Biochemist: A phenylalanine sits on a target helix, with several binder side chains gathered around it. What are we looking at?

Structural biologist: A condensation domain-containing protein from Streptomyces, possibly just one domain of it, with a 64-residue minibinder laying its strands against the target's helices. All structures and binding changes here are computed, not measured.

Biochemist: The target sequence is: MGENSVEARLLSRMRRRAEATRIVRADREAGPQPLSFAQQRLWFLDRLTPDSADYLVPTVLRVRGALDVAALGTALTGLVARHEVLRTAFPADDDGTPRQVITAPWPVEVTVHDLRAEADAETRAGEVLRAEATRPFDLDAGRLLRADVVRLADDDQYLLLTLHHIVSDGWSSGILARELRELYAA

The starting binder is: MRPEEETRRYDEDIVFIYYFKLDDDGRAVKAIVSAQDLRTGEVERADLDPAGLTPEEVIARNAN

Co-folded model of the target and the binder:
């Protein structure tokens, strides 16, 4: 009765894959790696609702004082270089199974939203922050971190850091902010 | 609200997880099932035809 079920077919495929994996177990540095349980869940949820913002992790900081955007970009690039998970892509293989592929660091660009001439800059800032915090990522392509600066005055701005939850497992917003501050100050 | 997910433990090593996108009537518009080996992290998956069914009905139709 159940042997023709979808579950039965998946079990059969798992057994075949497990046998193939045992054969090539010694080749650990080669090819894409399987996802953790938490990563798989988030990947499937993204596939079900690719426009959803539910699995984006924004961190908003208010920075009083001068902010060197070029130094910030350099610090973010260093952060990505430091942490392999931040530079991981999650493409589907030929069977449609998600895999994780670690990529080289990329130069992280900081997008600046200049609101210094706006009469209602705080309201506009809220709108910009919400729009950027909810803009979807492409898990297949990777680069699952972005940064936006919303400038209110020469010495007053918001910094928005947005990650997809699939690369933020085990992180907190406090840890990310601390490491970025350290790299920025260096 | 949240996309619905349901977990079915098959044995001590294997778990099936169903993921659903629901319409306003609680019927599945999209459905995916995954099988995960808890020891290795290996996964297999299938897209399901939800056929306008509820999550419970989709699971019953596809369970081993």
């Amino acid at each position: 009765m159940g042997e023709n079920s979808v579950e039965a077919r998946l079990l059969s495929r798992m057994r075949r894959r497990a046998e193939a994996t045992r054969i090539v177990r010694a080749d650990r540095e080669a090819g894409p790696q399987p996802l953790s349980f938490a990563q798989q869940r988030l990947w499937f949820l993204d596939r079900l609702t690719p426009d959803s913002a539910d699995y984006l992790v924004p961190t908003v900081l208010r920075v009083r004082g001068a902010l060197d955007v070029a130094a910030l970009g350099t610090a973010l690039t260093g952060l990505v270089a430091r942490h392999e998970v931040l530079r991981t892509a999650f493409p589907a293989d030929d069977d449609g199974t998600p895999r994780q592929v670690i990529t080289a660091p990329w130069p992280v660009e900081v997008t600046v939203h200049d609101l210094r001439a706006e009469a209602d800059a705080e309201t506009r800032a809220g709108e910009v922050l919400r729009a950027e915090a909810t803009r979807p990522f492409d898990l297949d392509a990777g680069r699952l971190l972005r940064a936006d600066v919303v400038r209110l005055a020469d010495d007053d701005q918001y910094l928005l850091l947005t990650l997809h939850h699939i690369v933020s497992d085990g992180w907190s917003s406090g840890i990310l902010a601390r490491e970025l501050r350290e790299l920025y100050a260096a | 609200m949240r996309p619905e997910e349901e977990t079915r433990r098959y044995d001590e090593d294997i778990v099936f997880i169903y993921y659903f996108k629901l319409d306003d009537d609680g019927r599945a518009v999209k459905a995916i099932v995954s099988a995960q080996d808890l020891r290795t992290g290996e996964v297999e998956r299938a897209d399901l035809d939800p056929a306008g069914l509820t999550p419970e009905e989709v699971i019953a139709r596809n369970a081993n």

What does the binder substitution Glu5Asn do?

Structural biologist: Glu5, on the first strand, forms a salt bridge with target Arg41. The variant is disfavored by the calculation. Its placement is uncertain, but a shorter, neutral amide would give up that charge pairing.

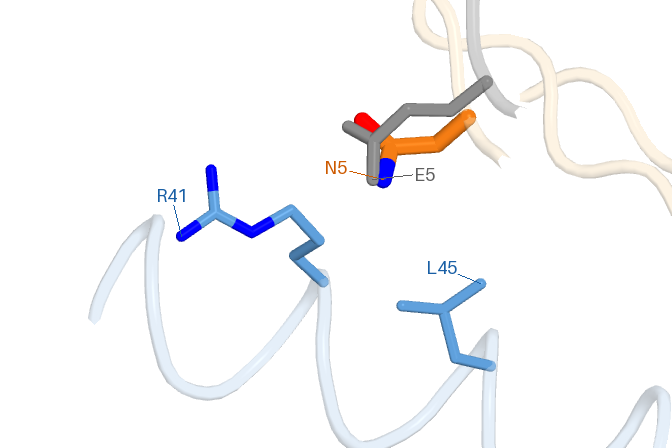
Glu5Asn near target Arg41 and Leu45, with the old side chain gray, the new one orange and target residues blue. Throughout, dashed lines are the polar contacts of just the one model drawn; the discussion ignores those that don't recur across predictions.

Biochemist: And Leu48Val in the binder?

Structural biologist: This loop leucine rests on target Val6. The change is predicted to be neutral, with no dependable geometry to explain why. We keep the starting design.

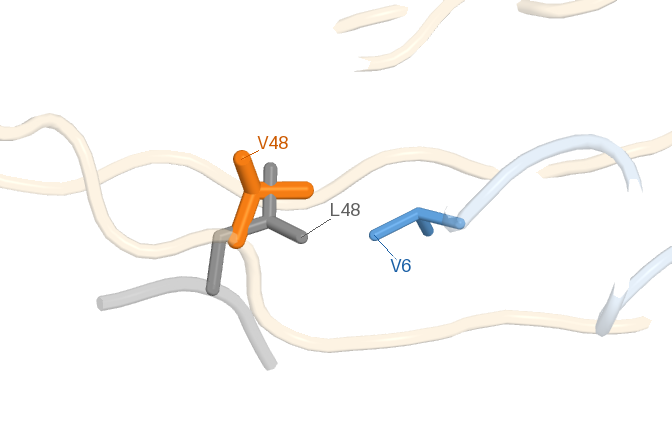
Leu48Val beside target Val6.

Biochemist: What about Tyr19Phe, Ala31Val and Ile32Phe together?

Structural biologist: Tyr19, on the second strand, meets target Arg41, Leu45, Leu48 and that phenylalanine, Phe44. On the third, Ala31 grazes target Leu48, while Ile32 contacts Phe44 and Leu48. The combination is expected to hurt. No reliable arrangement emerges; crowding or the missing hydroxyl could be responsible.

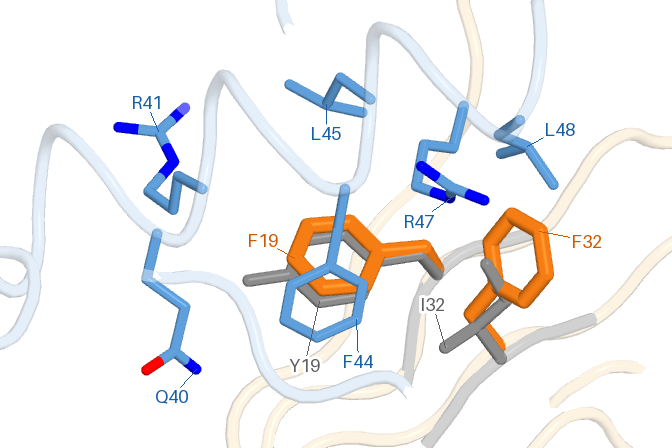
Tyr19Phe and Ile32Phe around target Arg41, Phe44 and Leu48.

Biochemist: How does Phe16Ser fare?

Structural biologist: Phe16, on the second strand, lies against target Glu7, Leu10 and Leu11. Serine is predicted to be deleterious. Its contacts are unclear, but it probably cannot cover those leucines.

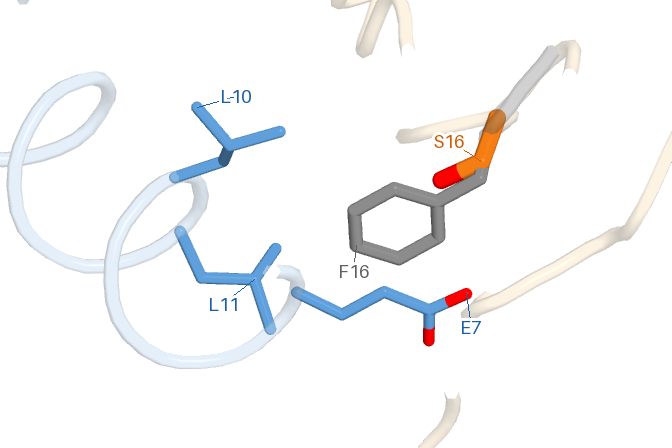
Phe16Ser overlaid on the earlier pose, with target Glu7, Leu10 and Leu11.

Biochemist: And Arg8Met?

Structural biologist: Arg8, on the first strand, pairs with target Glu7. The calculation disfavors methionine and leaves the docking uncertain. Losing the salt bridge is the likely cost.

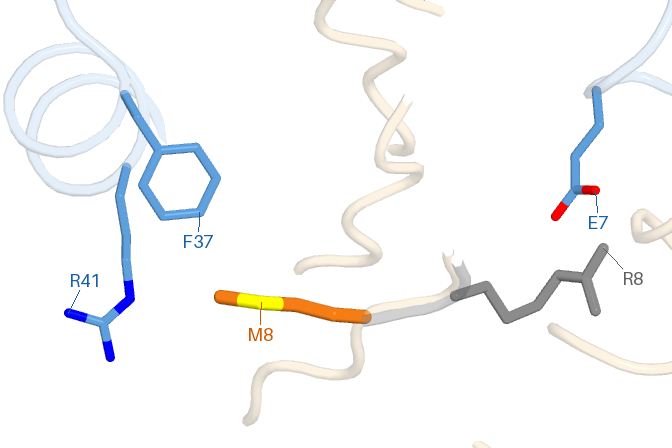
Arg8Met with target Glu7, Phe37 and Arg41.

Biochemist: What about combining Gln36Asn, Glu42His and Asp47Asn?

Structural biologist: Gln36, on the third strand, touches target Phe37 and hydrogen-bonds to Gln40. On the fourth, Glu42 and Asp47 form salt bridges with target Arg99 and Arg47, respectively. This variant is expected to hurt, and its structure is doubtful. Removing two negative charges or shortening the amide might explain it, but the effects cannot be separated.

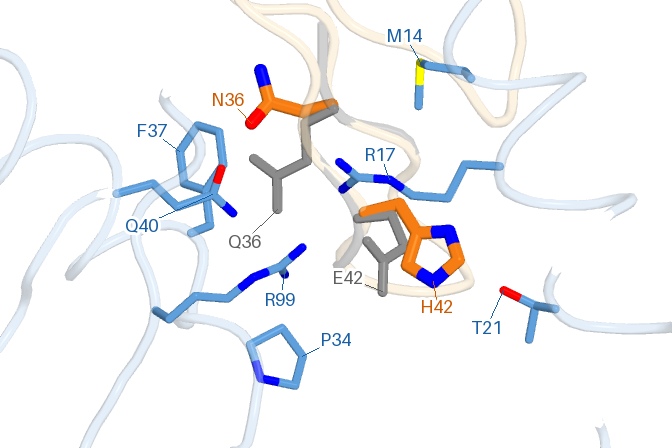
Glu42His and Gln36Asn near target Phe37, Gln40 and Arg99.

Biochemist: What happens with Phe16Gln?

Structural biologist: It replaces the ring lying on target Glu7, Leu10 and Leu11, and is predicted to be deleterious. The binder cannot be placed reliably, but the two polar replacements together suggest this patch needs a hydrophobic partner.

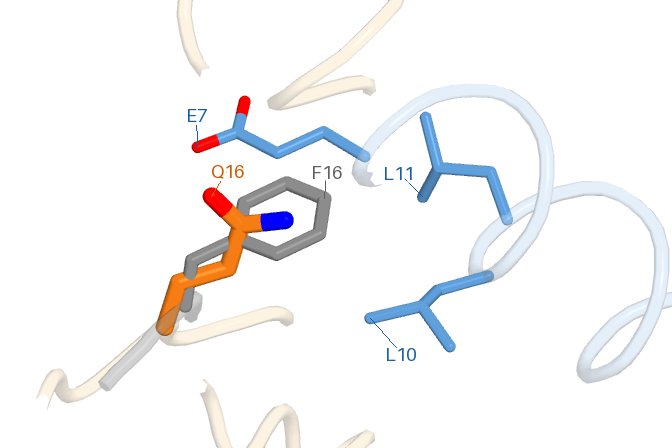
Phe16Gln overlaid on the earlier pose, with target Glu7, Leu10 and Leu11.

Biochemist: And Ile32Gly?

Structural biologist: Ile32 covers target Phe44 and Leu48. Glycine is disfavored by the calculation. Without a trustworthy structure, I can only infer that it removes packing and may loosen the strand.

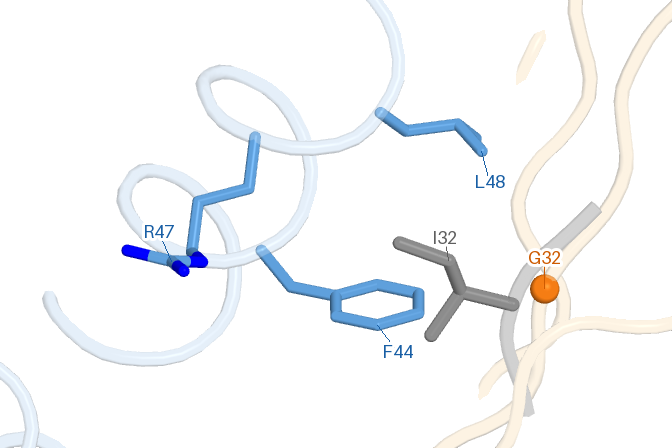
Ile32Gly facing target Phe44, Arg47 and Leu48.

Biochemist: How about Val33Ile?

Structural biologist: Val33, on the third strand, touches target Leu10. The substitution is predicted to be neutral. Isoleucine also reaches target Val6, so an added contact need not bring a gain. The starting binder remains the best design so far.

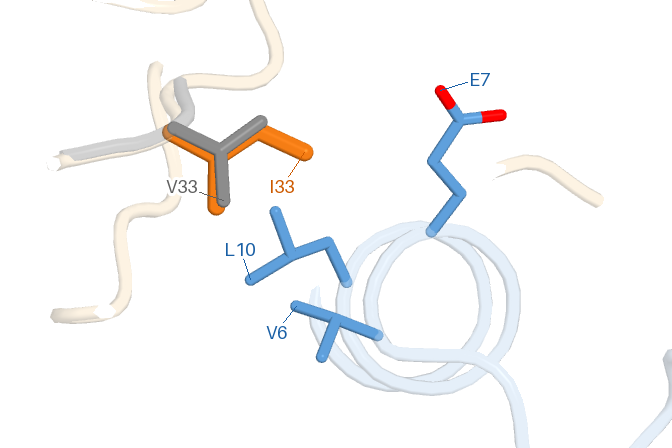
Val33Ile near target Val6, Glu7 and Leu10.

Biochemist: What does Gln36Arg do?

Structural biologist: The glutamine sits against target Phe37 and hydrogen-bonds to Gln40. Arginine is strongly favored by the calculation, giving the best design so far. It keeps both partners and adds a hydrogen bond to the backbone of target Leu35, probably thanks to its longer reach. Elsewhere, binder Tyr19 gains a hydrogen bond to target Gln40, and binder Lys30 one to the backbone of target Leu48, suggesting the whole sheet seats better.

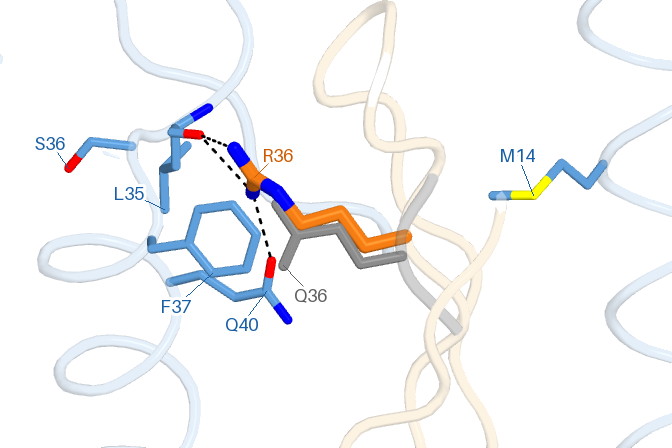
Gln36Arg with target Leu35, Phe37 and Gln40.

Biochemist: On that background, what about Tyr19Thr?

Structural biologist: Tyr19 now bonds to target Gln40 while lying against Arg41, Phe44 and Leu48. Threonine is expected to hurt badly, so tyrosine stays. The new contacts are unresolved, but so short a side chain probably cannot span those partners.

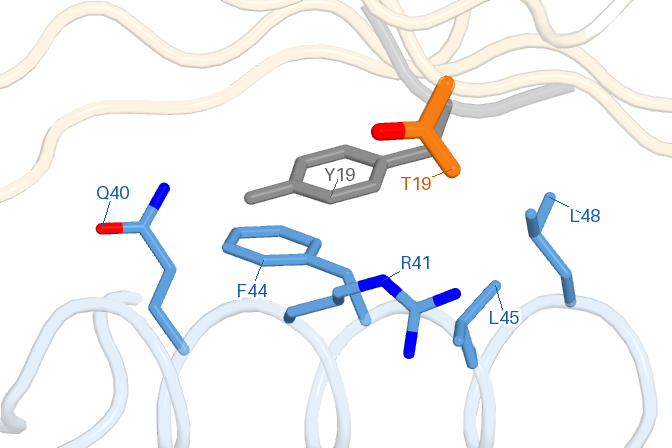
Tyr19Thr overlaid on the earlier pose, with target Gln40, Arg41, Phe44 and Leu48.

Biochemist: And Arg45Tyr?

Structural biologist: Arg45, on the fourth strand, contacts target Phe44 and hydrogen-bonds to the Gly96 backbone, close to the positive charge of target Arg47. Its own backbone bonds to target Arg13. Tyrosine is predicted to be beneficial and is carried forward. It preserves those interactions, packs against target Trp43, Arg47 and Pro98, and hydrogen-bonds to Arg47. Trading repulsion for aromatic packing plausibly explains the gain. Target Arg47 also picks up binder Ile32 and renews its salt bridge with binder Asp47, while binder Leu38 loses contact with target Phe37.

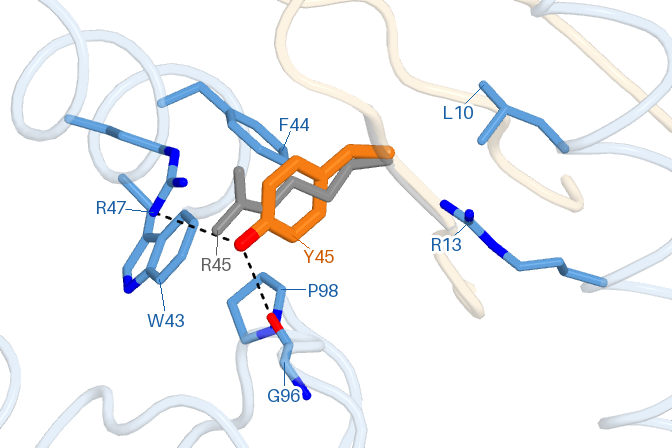
Arg45Tyr among target Trp43, Phe44, Arg47, Gly96 and Pro98.

Biochemist: What about Glu56Asp?

Structural biologist: Glu56, on the binder's helix, has no consistent target contact. The substitution is expected to make little difference and is not kept. Aspartate likewise stays clear of the interface.

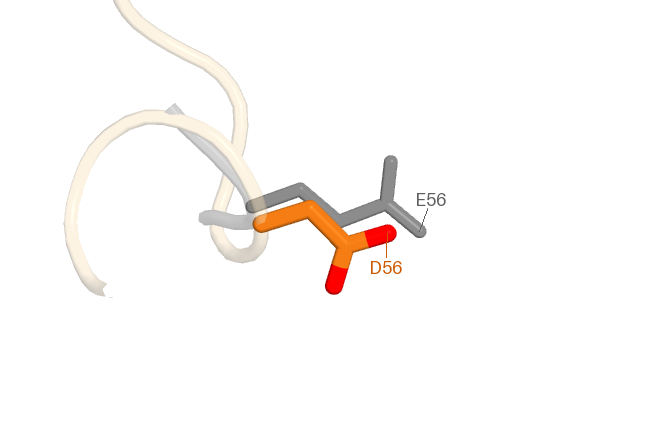
Glu56Asp, with no target residue near enough to show.

Biochemist: How do Pro3Ile, Ser34Ala and Tyr45Trp fare together?

Structural biologist: Pro3, on the first strand, touches target Leu45. Ser34, on the third, bonds to target Gln40 and contacts Phe44. Tyr45 lies among target Trp43, Phe44, Arg47, Gly96 and Pro98. The combination is expected to help and becomes the best design so far.

Ile3 only brushes target Leu45, Leu48, Thr49 and Tyr55. Ala34 keeps Phe44 but loses the Gln40 bond. Trp45 retains most of tyrosine's contacts, apart from Pro98 and the Arg47 hydrogen bond, and binder Ile32 parts from Arg47. A more hydrophobic surface around Phe44 might compensate, but the contacts do not clearly explain the gain, and no single substitution can be credited.

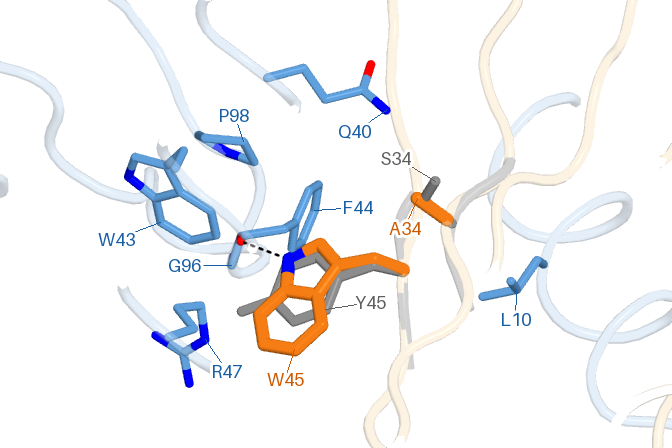
Tyr45Trp and Ser34Ala near target Gln40, Trp43, Phe44 and Arg47.

Biochemist: And Glu44Arg?

Structural biologist: Glu44, on the fourth strand, lies along target Leu10, Arg13 and Met14, with salt bridges to Arg13 and Arg17. The reversal is predicted to be neutral, so glutamate stays. Arginine keeps the packing and gains a salt bridge to target Asp95 and a hydrogen bond to Thr97, perhaps offsetting repulsion from Arg13, Arg17 and Arg99.

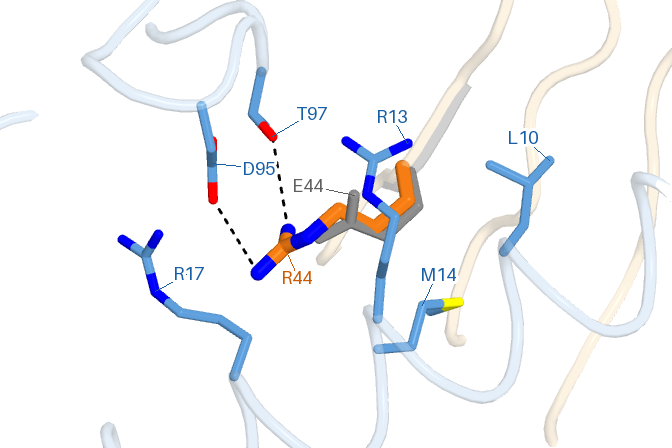
Glu44Arg with target Arg13, Arg17, Asp95 and Thr97.

Biochemist: What does Phe20Tyr do?

Structural biologist: Phe20, on the second strand, just skims target Leu48. The calculation is indifferent, and the variant is not kept. Tyrosine remains equally peripheral, although binder Ile3 settles against target Leu48 and Thr49.

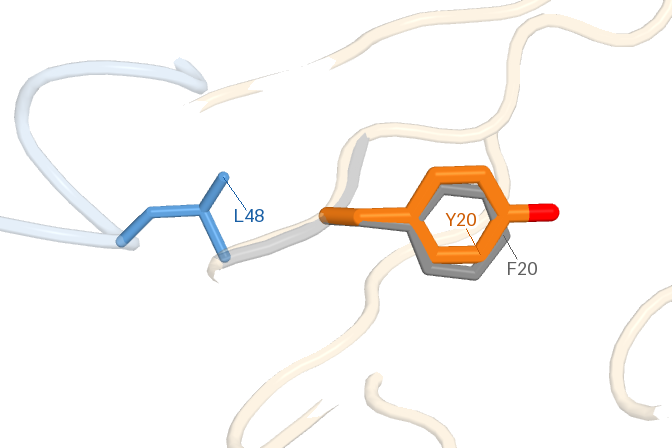
Phe20Tyr beside target Leu48.

Biochemist: Which design comes out best overall?

Structural biologist: The one carrying Pro3Ile, Ser34Ala, Gln36Arg and Arg45Trp. It is predicted to bind far better than the start, with a confidently modelled interface. Its sequence is: MRIEEETRRYDEDIVFIYYFKLDDDGRAVKAIVAARDLRTGEVEWADLDPAGLTPEEVIARNAN

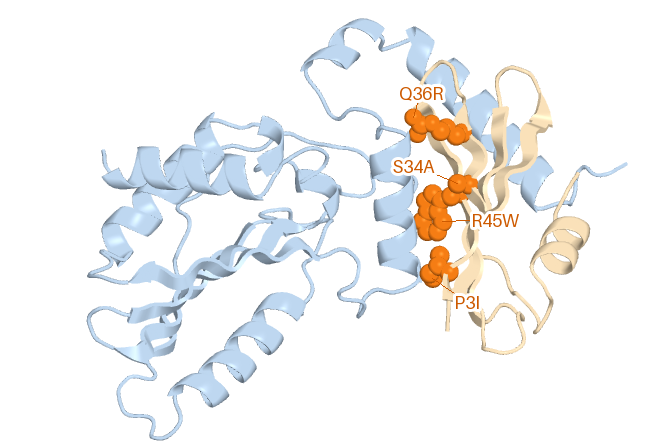
The whole final complex, with the target pale blue, the binder pale orange and side chains that differ from the start as orange spheres.

Biochemist: So what does this target want from a binder?

Structural biologist: The predictions favor hydrophobic cover on two helical patches: binder Phe16 over target Leu10 and Leu11, and binder Tyr19 and Ile32 over target Phe44 and Leu48. At binder position 36 they favor arginine, a long hydrogen-bond donor that reaches the target backbone. At position 45 they favor an aromatic ring over a positive charge beside target Arg47, with tyrosine supported on its own and tryptophan only in combination.

They also favor keeping binder Glu5 and Arg8 paired with target Arg41 and Glu7, whereas binder position 44 accepts either glutamate or arginine. The changes they warn against are neutralizing those two pairs and putting small or polar replacements at positions 16, 19 and 32.